# Substitutions in an antibody Fv against an SprT-like domain-containing protein

The target is an SprT-like domain-containing protein from a Rhodospirillaceae bacterium.

Target sequence: MPATSSNGPAVAERRSGWRLGTVAEVAEEWLVADRLARAASLGAAYQDCLDSVVEADGRAAVQAGKAWPHDQRIVLHQELLKPGREEDRDSTFLHECAHILADRHYGKPCRHGPLWRATIVMLGELPTTHHEIPYLSRKAHASYIWTCVACGEEYPFVRKPRRRIRDCYCRHCGPDRGVLKQTVPA

Starting Fv, numbered sequentially along each chain: VH: EVQLVESGGGLVQPGGSLRLSCAASGFTISSVWMHWVRQAPGKGLEWVASIYANTGTTSYADSVKGRFTISADTSKNTAYLQMNSLRAEDTAVYYCARGPREFDGIVYWKPLFDYWGQGTLVTVSS VL: DIQMTQSPSSLSASVGDRVTITCRASQSIDDDLAWYQQKPGKAPKLLIYSADSLQSGVPSRFSGSRSGTDFTLTISSLQPEDFATYYCQQYYSTTPATFGQGTKVEIK

Predicted structure:
């Protein structure tokens, strides 16, 4: 792992928000600073974006991220910080950066309109309006959670699975260690 | 379309060795349990061995422990049965069979065989 | 180990007949019972799982039921393609999975 401790509590469920760093720091750590730099021509808006604070939070139920351009603040869902989520993490981060860039550059709320679309394309991202990741939506609305006793991985279900829990195992841990327990959703 | 194609059967002397292959298509073998089930001529079915390639977990019938090794090559989507120290009572048609697919990252672990190959004949005779 | 006893060992029937095959487990196996059909020279085919659940693509004339440790496969109206050997299999125990000795259904 890198020497920074900013990722230490990333796996905590329902944790209150914590700071990951500035946009500049996070972009360097996640190796997307060169993509963000494509917006350098936006001048003061670009510098304001770089100075913005990035936080992680688990309390946004299904929303992957949100930006407050006036406050220079981005919040990302903590599930994006798990291993294997890097593409969704980076895409979400850049989408939120585009909100800050667009609103501050044009001096008005751009939401997902043409000005935001131009900004997001500048960063090399598709101008989609999806703010939810399917896994996060399923987890937020789960009536059933099966949890691996060995590795702690959670498997959320909206409806009761058709197979019995005792016949199933976590794919990572296998049948020797990967026993599943039903845990109570929040 | 799910297909399982066994190969490698044949005539072998007692004490000999043989390697069976099961080429799978229509699914990824790392996402399910793979099994070998055999049937002696005119007899019933007997489970032989199982593998879950993702973790390398294996299981064997007592009658073959120490003599047979199940393995998988996920890059070729193929399961194997290495059979050593063969005996006359190992004479059978050997079927490759698939367990139920995983769902949402969860693996079903019960030896239910939802798809079977055509079988390959192994004859152990002097 | 769990023993599976099928009855009868064989039966003769005509097209259109109702056929019933029974399988008894030596101990409780919950609903972890499958039925397979095997035609000569062919691989087994899964018909029924979980005692009474029909596998995809299997005709509705096939059905399964459970009473305690006794399990039944029923063919409501036998067709020419149903002449085969039928096996029950418990999968309650992960090792060994065990099969019944089979029931041969022959044309009368």
């Amino acid at each position: 792992m890198p020497a920074t401790s900013s990722n230490g509590p990333a796996v905590a469920e329902r944790r209150s928000g914590w700071r990951l760093g500035t946009v500049a720091e996070v972009a360097e750590e996640w190796l997307v600073a060169d993509r963000l730099a494509r917006a350098a021509s936006l001048g003061a808006a670009y510098q304001d974006c770089l100075d913005s604070v990035v936080e992680a939070d688990g309390r946004a139920a299904v929303q992957a991220g949100k930006a407050w351009p006036h406050d220079q603040r981005i919040v990302l869902h903590q599930e994006l910080l798990k291993p294997g989520r890097e593409e969704d993490r980076d895409s979400t981060f850049l989408h939120e950066c585009a909100h800050i860039l667009a609103d501050r550059h044009y001096g008005k709320p751009c939401r997902h309109g043409p000005l935001w679309r131009a900004t997001i394309v500048m960063l090399g991202e598709l101008p989609t309006t999806h703010h939810e990741i399917p896994y996060l939506s399923r987890k937020a609305h789960a009536s059933y959670i099966w949890t691996c006793v060995a590795c702690g991985e959670e498997y959320p279900f909206v409806r009761k699975p058709r197979r019995r829990i005792r016949d199933c195992y976590c794919r990572h841990c296998g049948p020797d260690r990967g026993v599943l327990k039903q845990t109570v959703p929040a | 379309e799910v297909q399982l194609v066994e190969s490698g059967g044949g005539l072998v002397q007692p004490g000999g060795s043989l390697r069976l292959s099961c080429a799978a298509s229509g699914f990824t073998i790392s996402s399910v349990w793979m099994h070998w089930v055999r049937q002696a001529p005119g007899k019933g079915l007997e489970w032989v061995a199982s593998i879950y390639a993702n973790t390398g977990t294996t299981s064997y019938a007592d009658s073959v422990k120490g003599r047979f090794t199940i393995s998988a090559d996920t890059s070729k989507n193929t399961a194997y049965l290495q059979m050593n120290s063969l005996r006359a009572e190992d004479t059978a048609v050997y079927y490759c069979a698939r367990g139920p697919r995983e769902f949402d990252g969860i693996v079903y672990w019960k030896p239910l065989f939802d798809y079977w190959g055509q079988g390959t004949l192994v004859t152990v005779s002097s | 180990d769990i023993q599976m006893t099928q009855s009868p060992s064989s039966l003769s029937a005509s097209v259109g007949d109702r056929v019933t095959i029974t399988c008894r487990a030596s101990q409780s196996i919950d609903d972890d019972l499958a039925w397979y059909q095997q035609k000569p020279g062919k691989a087994p085919k899964l018909l029924i799982y979980s005692a009474d659940s029909l596998q995809s693509g299997v005709p509705s004339r096939f059905s399964g039921s459970r009473s305690g440790t006794d399990f039944t496969l029923t063919i409501s109206s036998l067709q020419p393609e149903d002449f085969a050997t039928y096996y029950c299999q418990q999968y309650y125990s992960t090792t060994p999975a065990t099969f019944g000795q089979g029931t041969k259904v022959e044309i009368k």

All structures and binding outcomes here are computed predictions, with no experimental measurement behind them.

## 1. Heavy F103E

With heavy F103E, the Fv is predicted to bind more tightly than the starting design. In CDR-H3, Phe103 packs against target Phe157, Pro161, Arg163 and Cys168, whereas Glu103 makes a backbone hydrogen bond to target Arg138. Heavy Glu102 moves its salt bridge from target Arg171 to Arg163, and heavy Tyr52 settles against Arg171. Added negative charge may suit this arginine-rich surface. The candidate becomes the parent, the design on which further substitutions are made.

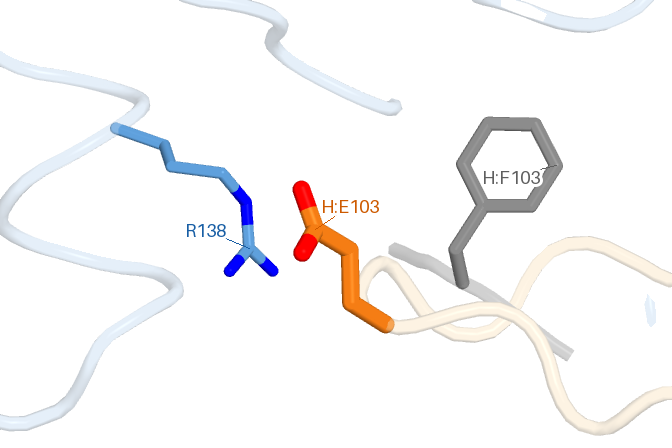
Heavy F103E with target Arg138, the old binder overlaid on the new pose (old side chain gray, new one orange, target residues blue). In every panel, a dashed line is a polar contact in that particular model; the text counts only contacts that most of the models share.

## 2. Heavy W33S

The heavy W33S candidate is a better predicted binder than the parent. Neither residue at this CDR-H1 position holds a steady target contact. In CDR-H2, however, heavy Tyr52 gains packing against target Gly174 and Pro175, and heavy Thr55 against target Cys173. Removing the indole may let that loop settle differently. Ser33 is carried forward.

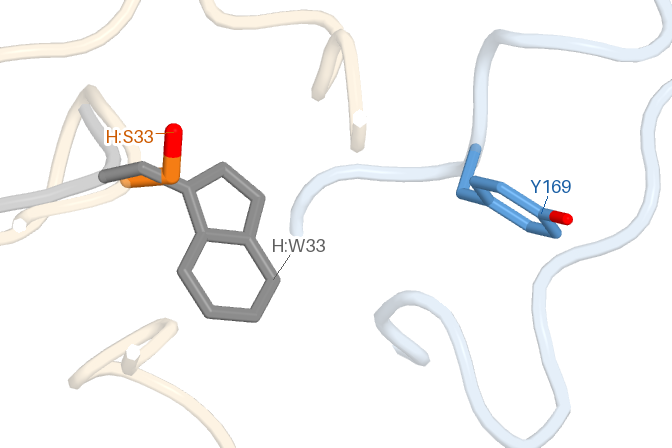
Heavy W33S with target Tyr169.

## 3. Heavy N54Y, heavy R101E and light Y49E

Together, heavy N54Y, heavy R101E and light Y49E are expected to improve binding. Heavy Tyr54 trades the asparagine's hydrogen bond to the target Arg171 backbone for packing against Arg171 and His172 and a hydrogen bond to His172. In the light framework, Tyr49 only grazes target Arg162 and Arg163, while Glu49 forms salt bridges with both. Heavy position 101 has no steady contact before or after. Charge pairing is a plausible contributor, but no substitution is isolated. All three are kept.

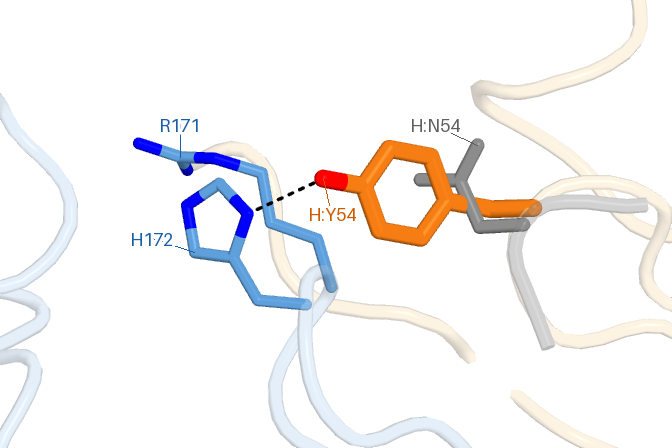
Heavy N54Y with target Arg171 and His172.

## 4. Heavy T55V

With heavy T55V in place, the Fv plausibly binds worse in the model. Valine replaces the threonine hydroxyl with a methyl group and lies against target Gly174 instead of Cys173. Heavy Tyr52 gains target Tyr169 but loses its hydrogen bond to the Arg171 backbone and its packing with Arg171 and Gly174, which may explain the decline. The parent stands.

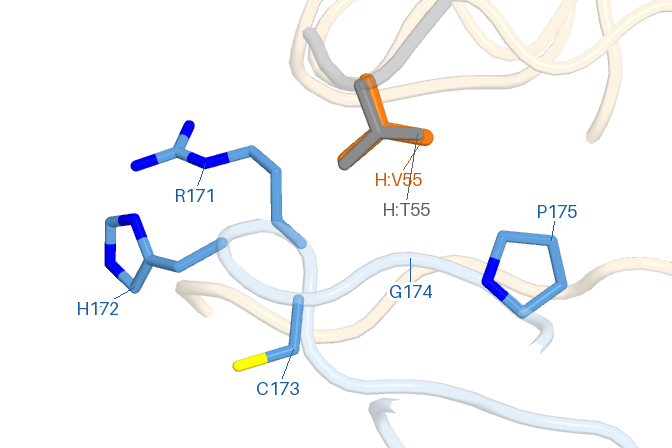
Heavy T55V with target Arg171 through Pro175.

## 5. Heavy T55Y

With heavy T55Y, the Fv is predicted to bind more loosely. Tyr55 gives up target Cys173, hydrogen-bonds to the backbone of target Cys170, Arg171 and Gly174, and packs against Gly174 and Pro175. Heavy Tyr52 loses the same contacts as with valine, so in this parent the new bonds apparently fail to compensate. Thr55 stays.

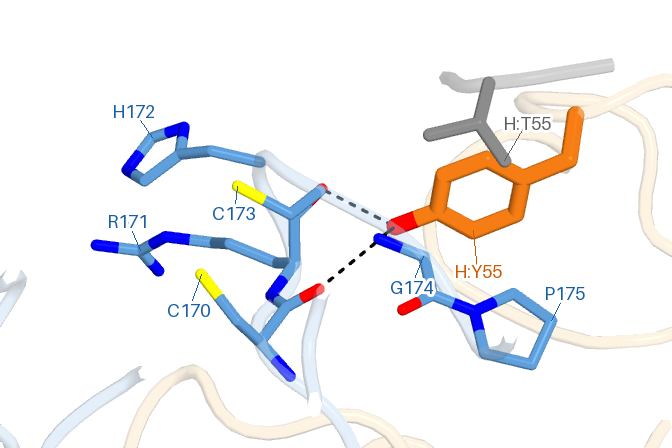
Heavy T55Y with target Cys170 through Pro175.

## 6. Heavy W109Q

The heavy W109Q candidate is a poorer predicted binder than the parent. Gln109, in CDR-H3, preserves the main-chain hydrogen bond with target Asp167 and the packing against Tyr169, but lacks the indole's contact with Pro175. CDR-H2 also loses contacts with target Cys173, Pro175 and Asp176. The large ring may help seat this target loop, and Trp109 is retained.

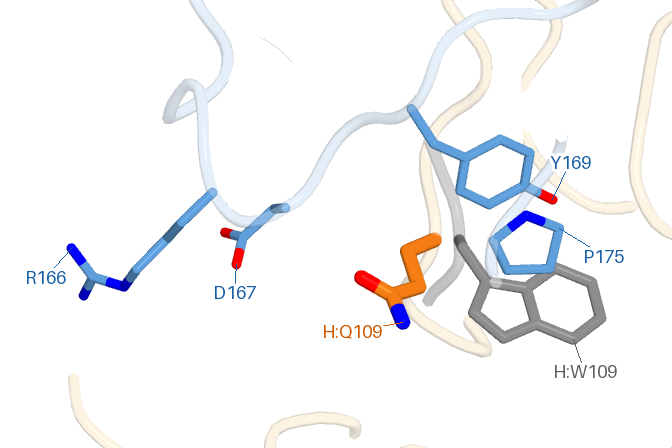
Heavy W109Q with target Arg166, Asp167, Tyr169 and Pro175.

## 7. Heavy S33Y

Heavy S33Y is expected to weaken binding. Unlike serine, Tyr33 reaches target Tyr169, packing against it and forming a hydrogen bond. However, the CDR-H2 contacts with target Cys173, Gly174 and Pro175 that arrived with Ser33 disappear. With CDR-H2 as it stands, a bulky residue here seems to cost more than it adds. The parent is unchanged.

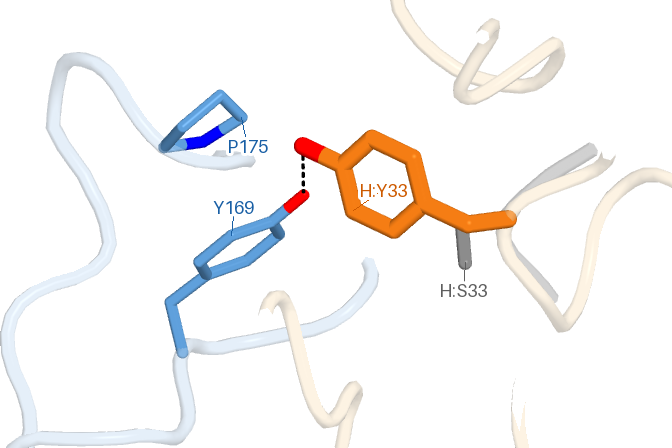
Heavy S33Y with target Tyr169 and Pro175.

## 8. Heavy E103F, heavy W109M and light E49Y

With heavy E103F, heavy W109M and light E49Y in place, the model suggests that the Fv binds worse. The pose shifts, and heavy Phe103 packs against target Arg138, Tyr155 and Phe157. Heavy Met109 keeps the backbone bond with target Asp167 but, like glutamine, loses Pro175. Light Tyr49 forfeits the salt bridges with target Arg162 and Arg163. Any of these changes could contribute, and none is kept.

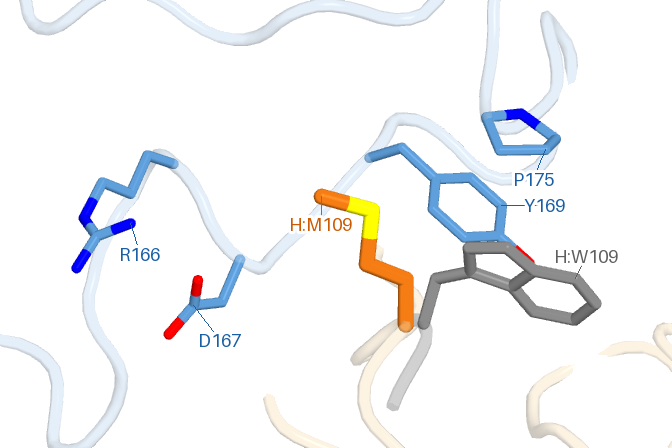
Heavy W109M with target Arg166, Asp167, Tyr169 and Pro175.

## 9. Heavy Y52F, heavy L112S and light S50G

With heavy Y52F, heavy L112S and light S50G, the Fv is predicted to bind far more loosely. The candidate cannot be placed reliably on the target, so its contacts are unknown. In the parent, heavy Tyr52 hydrogen-bonds to the target Arg171 backbone, while heavy Leu112 and light Ser50 only brush target Arg163. Loss of the tyrosine hydroxyl is one possible cause, and altered loop support is another. The parent stands.

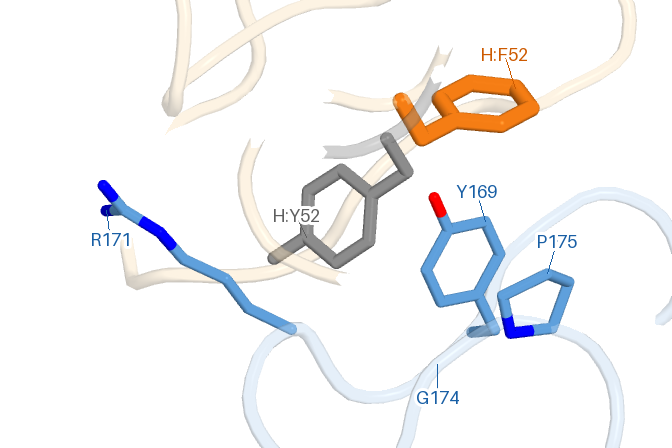
Heavy Y52F with target Tyr169, Arg171, Gly174 and Pro175.

## 10. Heavy S33Y, T55Y and D104E

The candidate combining heavy S33Y, T55Y and D104E is a better predicted binder than the parent. Heavy Tyr33 hydrogen-bonds to target Tyr169, and heavy Tyr55 to the backbone of target Arg171 and Gly174, as heavy Tyr52 loses its hold there. Heavy Glu104 gives up the aspartate's salt bridge with target Arg138 and packing against Phe157, and only skims Tyr155. Nearby, heavy Gly105 gains a main-chain hydrogen bond with target Arg171.

Each tyrosine is unfavorable alone in this same parent. They may complement each other, or Glu104 may let CDR-H3 reseat, but these explanations are not separated. All three are carried forward.

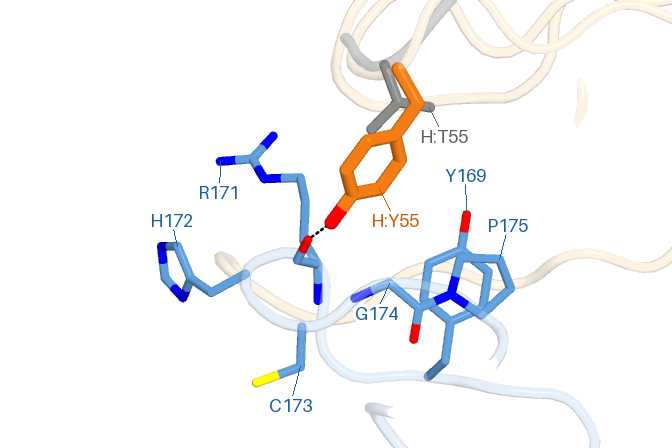
Heavy T55Y with target Tyr169 and Arg171 through Pro175, the old binder overlaid on the new pose.

## 11. Heavy S31W, Y54E and K110W

Heavy S31W, Y54E and K110W are together expected to weaken binding greatly. No dependable pose emerges. The substitutions remove the heavy Lys110 salt bridge with target Asp167 and the heavy Tyr54 ring that rests against target Arg171, and add bulk at heavy position 31, near that arginine. Their individual effects are unresolved, and the parent is retained.

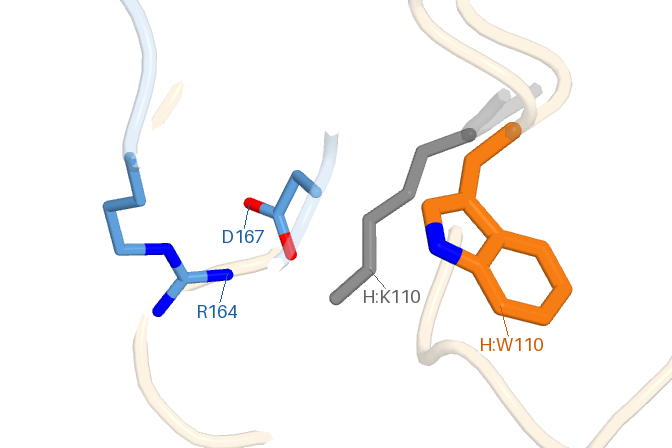
Heavy K110W with target Arg164 and Asp167, the candidate overlaid on the parent's pose.

## 12. Heavy Y54N, Y55T and W109P

With heavy Y54N, Y55T and W109P in place, the Fv plausibly binds about the same in the model. Heavy Pro109, lacking an amide hydrogen, loses the bonds to target Asp167 and packs only against Tyr169. Heavy Thr55 makes little contact. In a shifted pose, heavy Asn54 and Tyr52 hydrogen-bond to the target Arg171 backbone, perhaps offsetting those losses. The parent stays.

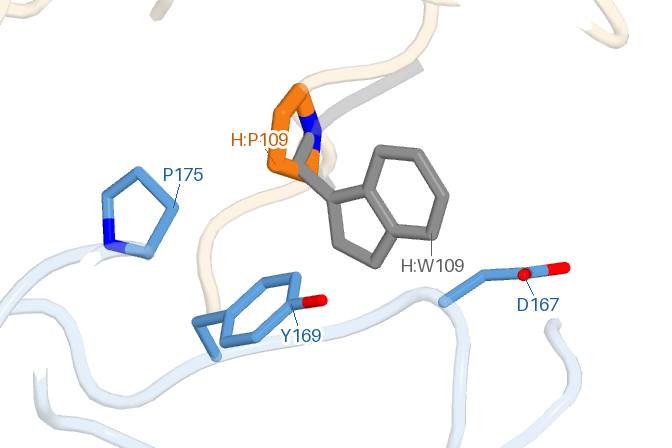
Heavy W109P with target Asp167, Tyr169 and Pro175, the old binder overlaid on the new pose.

## 13. Heavy Y54K, E102D and Y108F

With heavy Y54K, E102D and Y108F, the Fv is predicted to bind more loosely. Heavy Asp102 preserves the salt bridge with target Arg163, but heavy Phe108 loses target Cys168. Heavy Lys54 exchanges packing against target Arg171 for a hydrogen bond to its backbone, bringing positive charge near the arginine. The heavy Gly105 bond with that residue also disappears. No single cause is established, and none of the substitutions is kept.

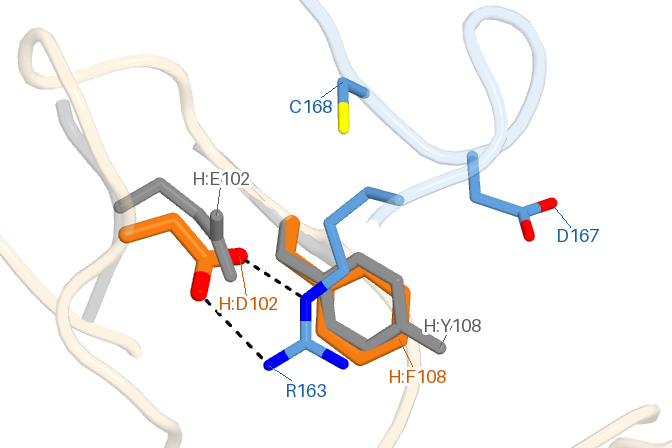
Heavy Y108F and E102D with target Arg163, Asp167 and Cys168.

## 14. Heavy V107Q

The heavy V107Q candidate is a far worse predicted binder than the parent. Gln107 keeps the main-chain hydrogen bond and packing with target Tyr169, losing only the packing against Arg171. That loss hardly explains so large an effect. Compact, beta-branched valine may favor the extended backbone that pairs with the target strand, and it is retained.

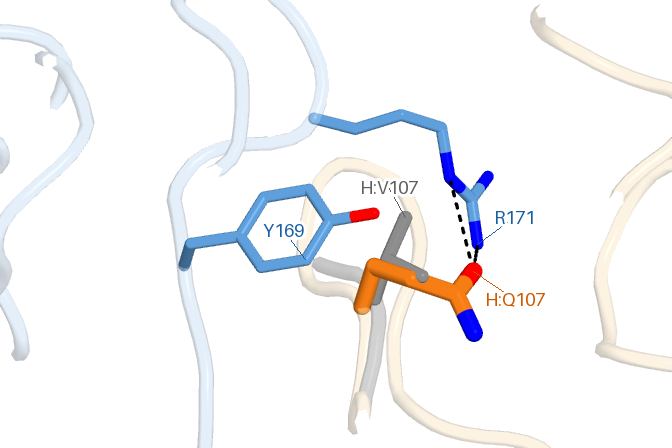
Heavy V107Q with target Tyr169 and Arg171, the old binder overlaid on the new pose.

## 15. Heavy E104K

Heavy E104K is expected to leave binding about as it is. Both side chains only graze target Tyr155. Tolerance of a charge reversal suggests that this side chain contributes little in the present pose. The parent keeps Glu104.

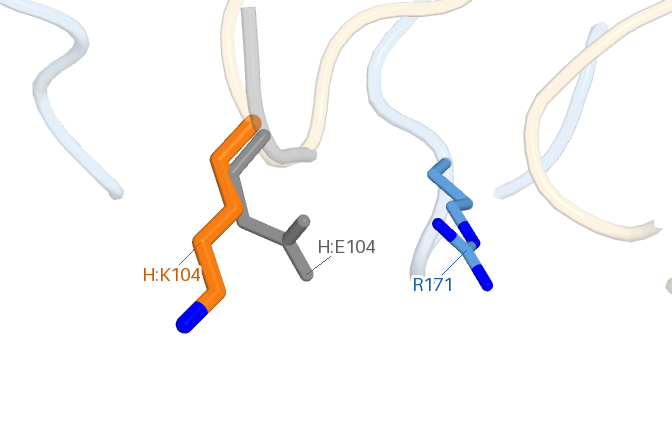
Heavy E104K with target Arg171.

## Final design and what the target favors

Candidate 10 is the best overall and is predicted to bind far better than the starting Fv. It differs from the start by heavy W33Y, N54Y, T55Y, R101E, F103E and D104E, and light Y49E.

Final sequence: VH: EVQLVESGGGLVQPGGSLRLSCAASGFTISSVYMHWVRQAPGKGLEWVASIYAYYGTTSYADSVKGRFTISADTSKNTAYLQMNSLRAEDTAVYYCARGPEEEEGIVYWKPLFDYWGQGTLVTVSS VL: DIQMTQSPSSLSASVGDRVTITCRASQSIDDDLAWYQQKPGKAPKLLIESADSLQSGVPSRFSGSRSGTDFTLTISSLQPEDFATYYCQQYYSTTPATFGQGTKVEIK

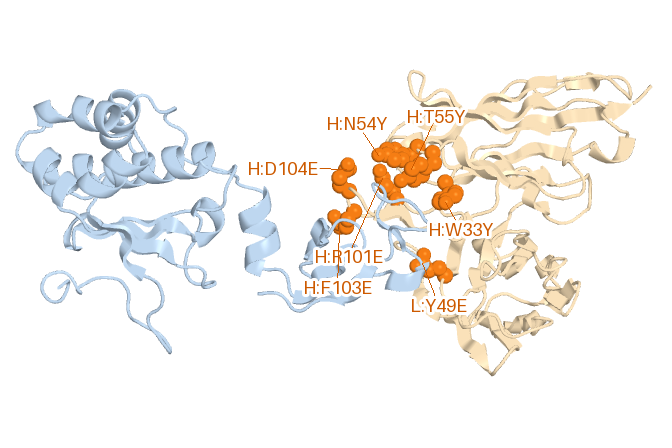
The final complex, with the target pale blue, the binder pale orange and side chains that differ from the start as orange spheres.

The predictions favor a CDR-H3 whose backbone pairs with target Asp167, Tyr169 and Arg171 through heavy Trp109, Val107 and Gly105. Compact, nonpolar Val107 has the clearest support from a single substitution. Heavy Ile106 supplies hydrophobic packing against target Trp146, Tyr155, Phe157 and Cys168, though it is never varied, and aromatic heavy Tyr108 and Trp109 cover target Asp167 to Tyr169.

Acidic side chains suit the target's Arg162 to Arg164 loop, which is met by heavy Glu102 and light Asp30, Asp32 and Glu49. Heavy Lys110 pairs with target Asp167. Glutamate is preferred to phenylalanine at heavy 103, while heavy 104 tolerates either charge. Tyrosines at heavy 33 and 55 bond to target Tyr169 and the backbone of Arg171 and Gly174, but are favored only in the combination that includes Glu104.

The predictions argue against glutamine at heavy 107 or 109, and against adding either of those tyrosines alone. They also counsel caution in removing the light Glu49 or heavy Lys110 salt bridges, although those losses occur only alongside other substitutions.